# Nanobody substitutions against demethylmenaquinone methyltransferase

Target, demethylmenaquinone methyltransferase: MTIDKSSASLMDKTYKNQRHFYDLTRKHYLFGRDHLIRNLSAPRGGTVLELGCGTGRNLIEAAKAYPSCKFFGVDISSQMLRTAEANIHKADLSHRIHLAQGDATRVDPFEKFGIETFDRVFFSYCVSMISPWEDALKNATKLLAKGGQLSLVDFGQQERLPGFFKLLLEKWLSRFHVTPRPNLQQVMSDLAQANSAKLRFLPLYRGYACYAELDSSFYTRFMEKPAHHDLLETQNESHREIRKAG

Starting nanobody, numbered sequentially: QVQLQESGGGLVQAGGSLRLSCAASGRTDGILTVGWFRQAPGKEREFVATIFWSDGSTYYTDSVKGRFTISRDNAKNTVYLQMNSLKPDDTAVYYCAALIYDEGDPDGGGLEVYWGQGTQVTVSS

Computed backbone of the complex, before any changes:
Amino acid sequence: MTIDKSSASLMDKTYKNQRHFYDLTRKHYLFGRDHLIRNLSAPRGGTVLELGCGTGRNLIEAAKAYPSCKFFGVDISSQMLRTAEANIHKADLSHRIHLAQGDATRVDPFEKFGIETFDRVFFSYCVSMISPWEDALKNATKLLAKGGQLSLVDFGQQERLPGFFKLLLEKWLSRFHVTPRPNLQQVMSDLAQANSAKLRFLPLYRGYACYAELDSSFYTRFMEKPAHHDLLETQNESHREIRKAG
Amino acid sequence: QVQLQESGGGLVQAGGSLRLSCAASGRTDGILTVGWFRQAPGKEREFVATIFWSDGSTYYTDSVKGRFTISRDNAKNTVYLQMNSLKPDDTAVYYCAALIYDEGDPDGGGLEVYWGQGTQVTVSS
Repeated sequence: MTIDKSSASLMDKTYKNQRHFYDLTRKHYLFGRDHLIRNLSAPRGGTVLELGCGTGRNLIEAAKAYPSCKFFGVDISSQMLRTAEANIHKADLSHRIHLAQGDATRVDPFEKFGIETFDRVFFSYCVSMISPWEDALKNATKLLAKGGQLSLVDFGQQERLPGFFKLLLEKWLSRFHVTPRPNLQQVMSDLAQANSAKLRFLPLYRGYACYAELDSSFYTRFMEKPAHHDLLETQNESHREIRKAG
Repeated sequence: QVQLQESGGGLVQAGGSLRLSCAASGRTDGILTVGWFRQAPGKEREFVATIFWSDGSTYYTDSVKGRFTISRDNAKNTVYLQMNSLKPDDTAVYYCAALIYDEGDPDGGGLEVYWGQGTQVTVSS
């Protein structure tokens, strides 16, 4: 991945706004992150990637909740990553959490970590901060291991809050270049269909936040990669083993 | 639980001023916003002004901009609405409302709107 000089200037401004926003909201405004971590359900010994990991808060909490797993984080801001490394070191988790600088829309984890796919990939309060957010979500689906799960939590649409609040929240967030995505559910639904995966989409906190989970654990369709013909034969043999229980 | 208590309403001549107070008590450590709404007889409750707790940003409905000022005293968990250049159209019951994170289940709530009982403001011609 190459960052040109105009992208570096945007990255510096984006980091300043993100840091300022996180400083203002640290404890009380980014709801649902613990809900996301509980629902990762990472398999024993599994691998977990956070895109837009910031200061590493979620990676640290997830590493505590899933002690047999390895964790990976990507963020475009080198300053965020330096803070994350310090936080991870202080938590004595440097051996289980690995960080790299990268653009969520195109990061190649093999180049960064020697790993092509992950059992769990997630975003937390960063889809609203990434201008090409649809590309970031699409890239994330390509990073899922077979049977993997993509999940996210972000600002929702305030469906069960007073109607004026949506306008006020959007005005307030725009000062920090944070844009709740009104079509997030539709984009996630399209991605689930394209990947033969199941989507679960939940408004949280009366719609202040939303949680989305794209689960590919029952993925059996041939048509998504050139080698699917061989894969189907293997999966059909596995499903035929199940028929003896019936 | 959170309780909101408004005070400062009353009768005032057109062009005059009033200062409303909203004192929050109980569990207040999750406040996101506190604001003022008003309801004139026979009309729907309407938004007047709000303040975001984290950075003090303020927002106003158009009809009160330049005349009303919302402010807060974080030490007392109190929000004020200074109302200047009052007009008869400002006559209403004024309600304080707070949006507060509550430690409940995120699927069942966990972010709640609390309302005060209201205070009457009457502006005579």

All structures and outcomes here are computed predictions, not laboratory measurements.

## Round 1: D107E + V113P

In the binder's CDR3, Asp107 only grazes the target, while Val113 rests on target Pro162. The substitutions tighten the predicted hold, and this design becomes the incumbent, the best so far. Glu107 hydrogen-bonds to target His35 and lies against Leu202, plausibly through its longer reach. Pro113 adds target Phe165. Either could explain the gain.

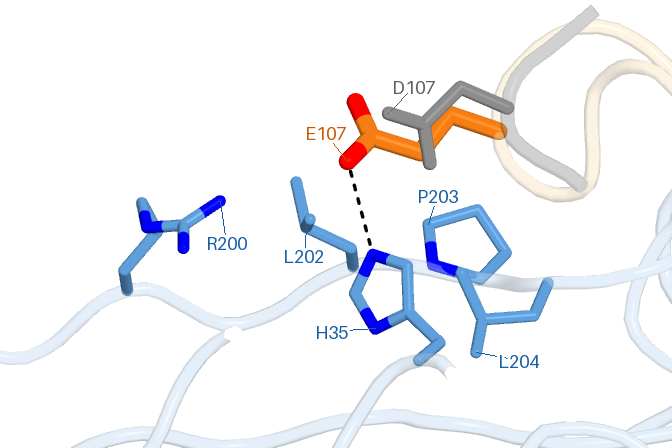
D107E near target His35, Leu202 and Leu204, with the old side chain gray, the new orange and target residues blue. Here and below, any dashes link polar atoms that lie close in one sampled model; the description keeps to bonds found in a majority of the models.

## Round 2: F52R + Y101D + G109L

Binder Phe52, in CDR2, contacts target Leu168, Leu169 and Trp172. In CDR3, Tyr101 touches target Phe31 and Tyr205, and Gly109 pairs with the Tyr205 backbone. Predicted affinity falls sharply, and the incumbent stays. No reliable pose emerges, but placing two charges against nonpolar surfaces is a likely cost.

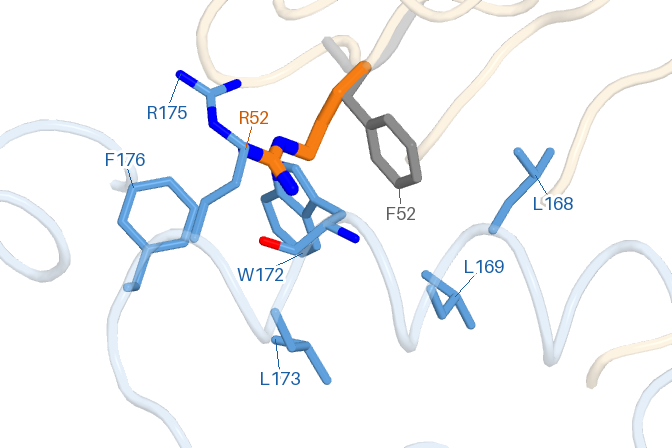
F52R laid onto the earlier pose, near target Leu168, Leu169 and Trp172.

## Round 3: L32F + D55E + E112D

Binder Leu32, in CDR1, touches target Tyr29, Trp172 and Tyr208. Asp55 hydrogen-bonds to target Trp172 and forms a salt bridge with Arg175, while Glu112 bridges to target Arg206. The trio seems to help modelled binding and is carried forward. Phe32 trades target Trp172 for Phe31 and Phe165, suggesting that a ring suits this aromatic cluster. Glu55 gives up its salt bridge but reaches target Tyr29; Asp112 keeps its bridge.

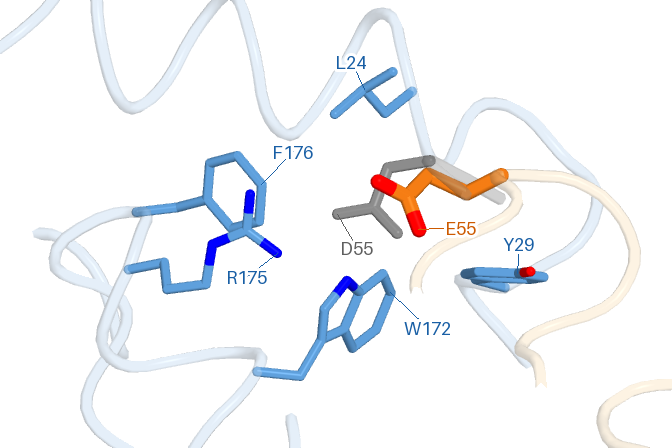
D55E near target Tyr29, Trp172 and Arg175.

## Round 4: E107W + L111I + D112E

Binder Glu107 and Asp112 engage target His35 and Arg206, respectively. Leu111 sits among target Phe31, Leu161, Tyr205 and Tyr208. The predicted hold becomes far looser, so the incumbent stands. Without a dependable pose, the cause is uncertain. Glutamate at 112 bridged to the target earlier, making bulky Trp107 or the differently branched Ile111 likelier suspects.

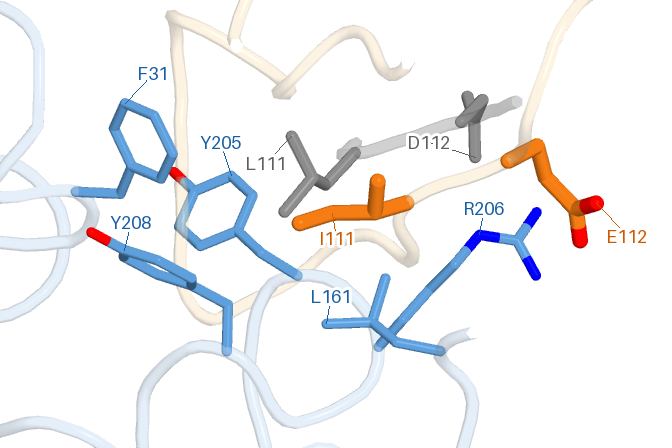
L111I + D112E laid onto the earlier pose, near target Leu161, Tyr205, Arg206 and Tyr208.

## Round 5: E103R + P106Y + L111Y

Binder Glu103 lies near the like-charged target Asp34. Pro106 contacts target His35, Leu204 and Tyr205, and Leu111 occupies its hydrophobic pocket. Predicted affinity is about unchanged, and the incumbent remains. The pose shifts: Arg103 makes little contact, Tyr106 hydrogen-bonds to target Asp34 and Arg38, and Tyr111 moves toward target Tyr29 and Phe165, losing the backbone bond to Arg206. Gains and losses may cancel.

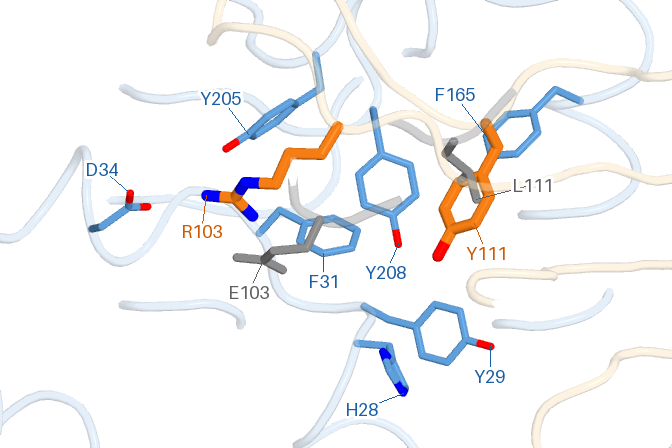
L111Y + E103R near target Tyr29, Phe31 and Asp34, with the old binder laid onto the new pose.

## Round 6: S57F + L111I

Binder Ser57, in CDR2, hydrogen-bonds to target Trp172 and Arg175; Leu111 lies against target Leu161 and its aromatic neighbors. The pair seems to hurt modelled binding and is dropped. Ile111 keeps the same partners. Phe57 replaces hydrogen bonds with packing, and binder Glu55 also loses its bond to target Trp172, pointing tentatively to a disturbed polar network.

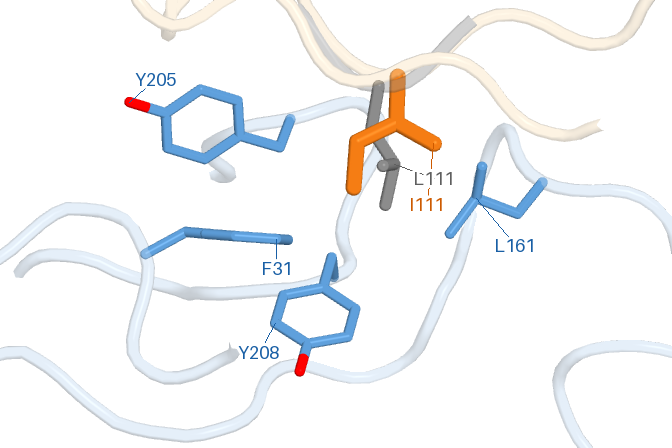
L111I among target Phe31, Leu161, Tyr205 and Tyr208.

## Round 7: P106K + L111Q

Binder Pro106 and Leu111 both pack against target Tyr205, and their backbones bond to target Tyr205 and Arg206, respectively. The predicted hold loosens greatly, leaving the incumbent in place. The complex cannot be placed confidently. Flexible, polar side chains probably serve these nonpolar contacts poorly.

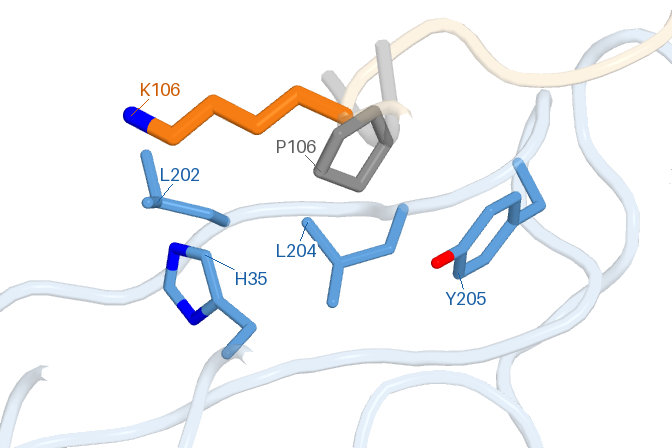
P106K near target His35, Leu204 and Tyr205.

## Round 8: S57Y + L99G

Binder Ser57 bonds to target Trp172 and Arg175, while Leu99, in CDR3, contacts target Leu161 and Phe165. Predicted affinity drops steeply, and both substitutions are discarded. Tyr57 loses the same hydrogen bonds that Phe57 did. Gly99 scarcely reaches the target, so a gap in the hydrophobic packing may compound the loss.

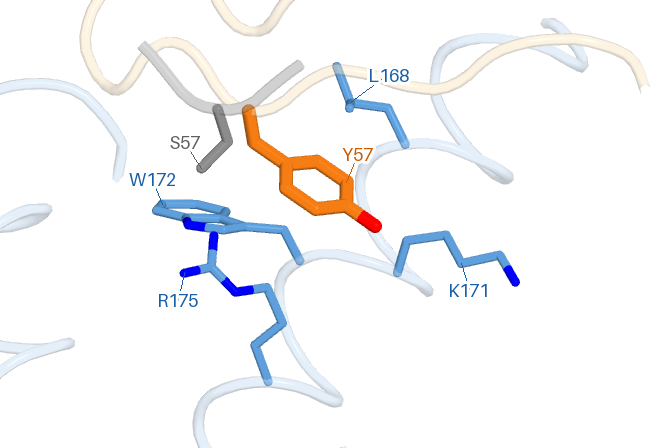
S57Y near target Lys171, Trp172 and Arg175.

## Round 9: Y101T + G110N

Binder Tyr101 spans target Phe31 and Tyr205, and Gly110 brushes Tyr205. The pair seems to hurt modelled binding badly and is not kept. Thr101 retains only target Phe31, while Asn110 settles against Tyr205. Threonine's polarity may suit this surface poorly, or the loop may need glycine's flexibility.

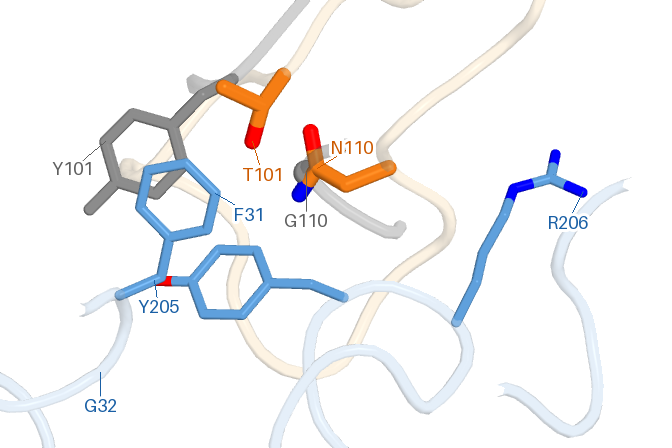
Y101T + G110N near target Phe31, Tyr205 and Arg206.

## Round 10: F32I + S54A

Binder Phe32 touches target Tyr29, Phe31, Phe165 and Tyr208; Ser54, in CDR2, touches target His28 and Tyr29. The predicted hold is looser, and the incumbent stays. Ile32 loses target Phe165 and Tyr208, and Ala54 loses His28. Both smaller side chains cover less of the target, which may explain the decline.

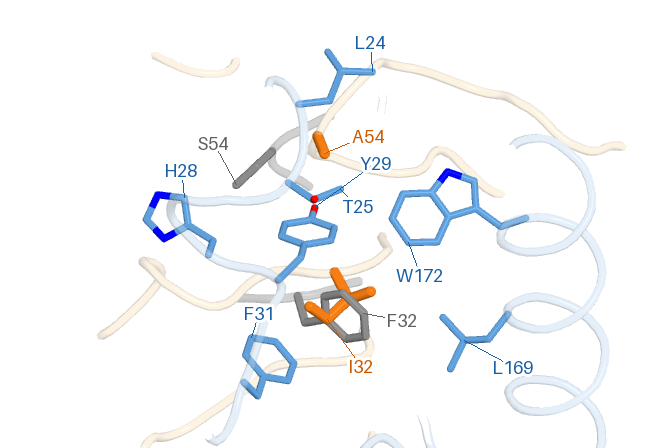
F32I + S54A near target His28, Tyr29 and Phe31.

## Round 11: E103Q + L111W

Binder Glu103 is close to target Asp34, and Leu111 packs against the target while bonding to Arg206 through its backbone. Predicted affinity weakens greatly, so neither substitution is retained. Gln103 removes the charge pairing but makes little contact. Trp111 keeps the pocket partners yet loses the Arg206 bond, and binder Tyr101 and Pro106 shed contacts. The large indole may crowd the loop.

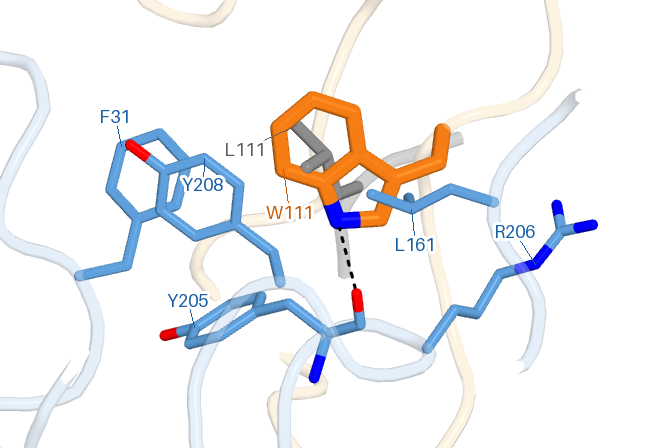
L111W among target Phe31, Leu161, Tyr205, Arg206 and Tyr208.

## Round 12: P106L + G108R

Binder Pro106 rests on target His35, Leu204 and Tyr205, while Gly108 hardly meets the target. Modelled binding seems to suffer heavily, and the incumbent stands. Leu106 loses target Leu204, Arg108 gains no firm partner, and binder Glu107 loses its bond to target His35. Replacing both proline and glycine may alter the loop's preferred shape.

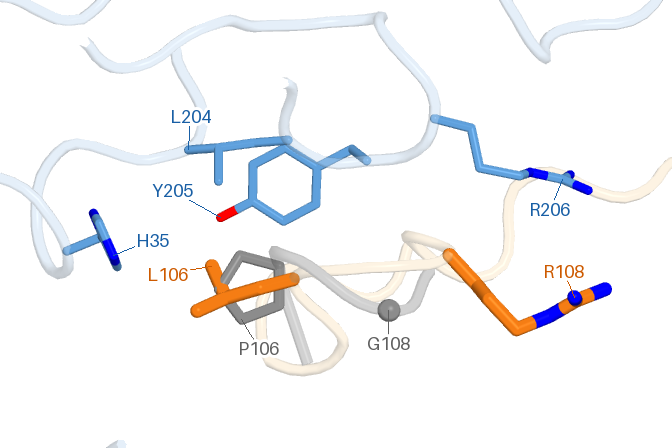
P106L + G108R near target His35, Leu204, Tyr205 and Arg206.

## Round 13: F32L + S57G

Binder Phe32 sits in the target's aromatic cluster, and Ser57 bonds to target Trp172 and Arg175. The predicted hold loosens, and the pair is set aside. Leu32 keeps the same partners, though perhaps less snugly, whereas Gly57 makes no lasting contact. Losing serine's hydroxyl is the more visible cost, consistent with both aromatic replacements at 57.

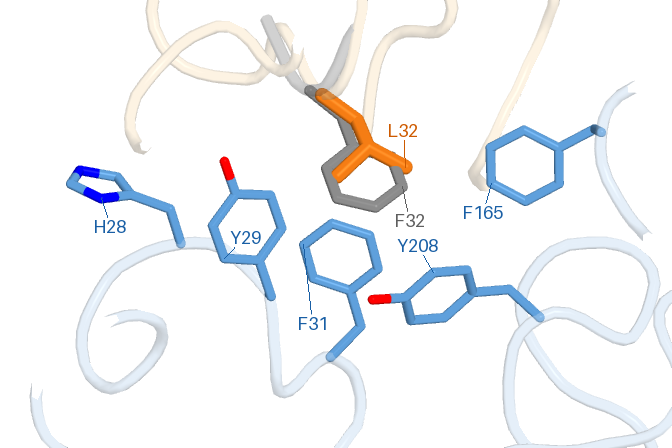
F32L near target Tyr29, Phe31, Phe165 and Tyr208, with the old binder laid onto the new pose.

## Round 14: V34M + S54R + Y101V

Binder Val34, in CDR1, has no lasting target contact. Ser54 touches target His28 and Tyr29, and Tyr101 touches target Phe31 and Tyr205. Predicted affinity improves, giving a new incumbent. Arg54 adds a hydrogen bond to target His28, a plausible contributor, while Met34 stays off the interface. Val101 keeps both partners. Given the aspartate and threonine variants, nonpolar character may matter more at 101 than a ring.

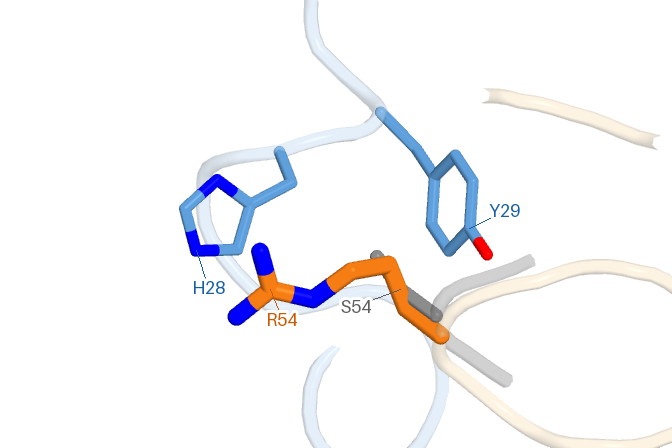
S54R near target His28 and Tyr29.

## Round 15: R54K + D102E + D112Y

Binder Arg54 hydrogen-bonds to target His28, Asp102 grazes target Tyr205, and Asp112 forms a salt bridge with target Arg206. The trio seems to hurt modelled binding severely and is dropped. Lys54 packs without hydrogen bonding, Glu102 remains peripheral, and Tyr112 touches target Arg206 but cannot pair with its charge. These lost polar interactions, along with two lost bonds to target Tyr205, probably account for the decline.

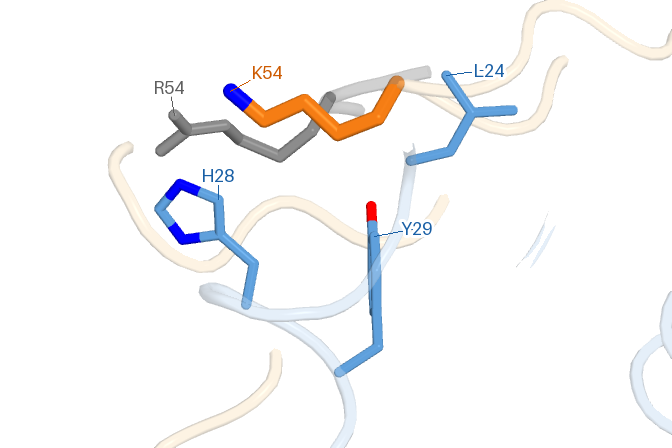
R54K near target Leu24, His28 and Tyr29.

## Round 16: Y59F + D105E

Binder Tyr59, in CDR2, lies against target Leu168, Lys171 and Trp172; Asp105 has no persistent contact. The predicted hold tightens, and this design becomes the incumbent. Phe59 keeps those partners and adds target Arg175, while Glu105 only skims target Tyr205. Removing the hydroxyl may let the ring sit closer to the helix, although neither substitution is tested alone.

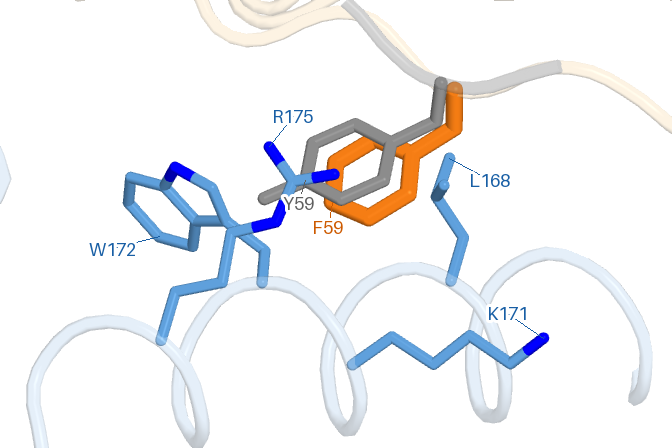
Y59F near target Leu168, Lys171, Trp172 and Arg175.

## Round 17: F52W + E103R

Binder Phe52 contacts target Leu168, Leu169 and Trp172. Glu103 now touches target Phe31 and makes a backbone hydrogen bond with Tyr205. Predicted affinity falls markedly, and the incumbent remains. Arg103 keeps its contacts and adds a bond to the target Lys27 backbone. Trp52 gains target Tyr29 and Phe165 but leaves Leu168, while binder Phe32 loses target Leu169 and Trp172. The larger ring may displace its neighbor.

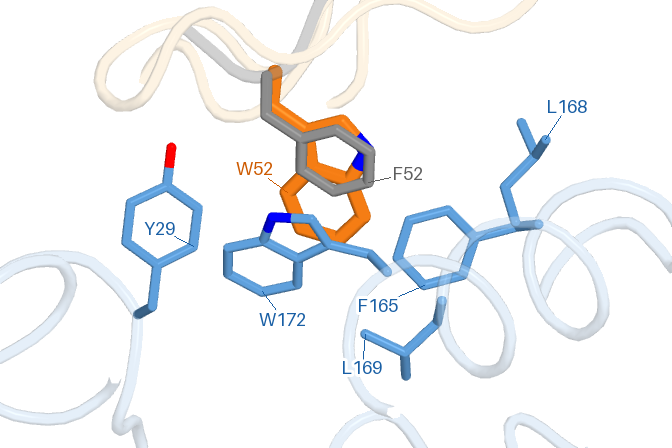
F52W near target Tyr29, Phe165, Leu168, Leu169 and Trp172.

## The resulting design

The best design comes from round 16 and carries L32F + V34M + S54R + D55E + Y59F + Y101V + D105E + D107E + E112D + V113P. Its interface is modelled confidently, and its predicted binding is far stronger than that of the starting nanobody.

Final sequence: QVQLQESGGGLVQAGGSLRLSCAASGRTDGIFTMGWFRQAPGKEREFVATIFWREGSTFYTDSVKGRFTISRDNAKNTVYLQMNSLKPDDTAVYYCAALIVDEGEPEGGGLDPYWGQGTQVTVSS

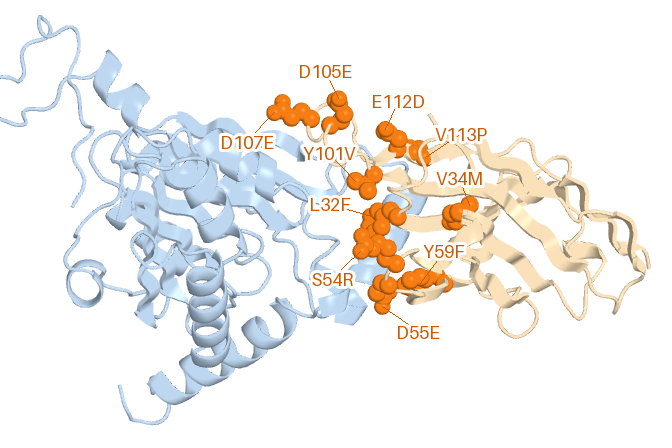
The final complex, with the target pale blue, the binder pale orange and side chains that differ from the start as orange spheres.

## What the predictions favor

Because substitutions always come in groups, each positional preference is an inference.

Along the target helix bearing Phe165, Leu168, Leu169 and Trp172, the predictions favor hydrophobic cover: phenylalanine at binder positions 32, 52 and 59, supported by Leu99 and Pro113. Around target Tyr205, they favor compact nonpolar side chains, namely binder Val101, Pro106 and Leu111, with CDR3 backbone bonds to target Tyr205 and Arg206.

Polar contacts border this core. The favored binder residues are Arg54 for target His28, Glu55 for target Trp172, Glu107 for target His35, and an acid at 112 for target Arg206. Serine is also preferred at binder position 57, although its hydrogen bonds are not evident in the final model.

The predictions argue against charged or polar side chains at the nonpolar sites, tryptophan at binder positions 52 and 111, stripping Leu99 to glycine, and replacing the CDR3 glycines with larger residues.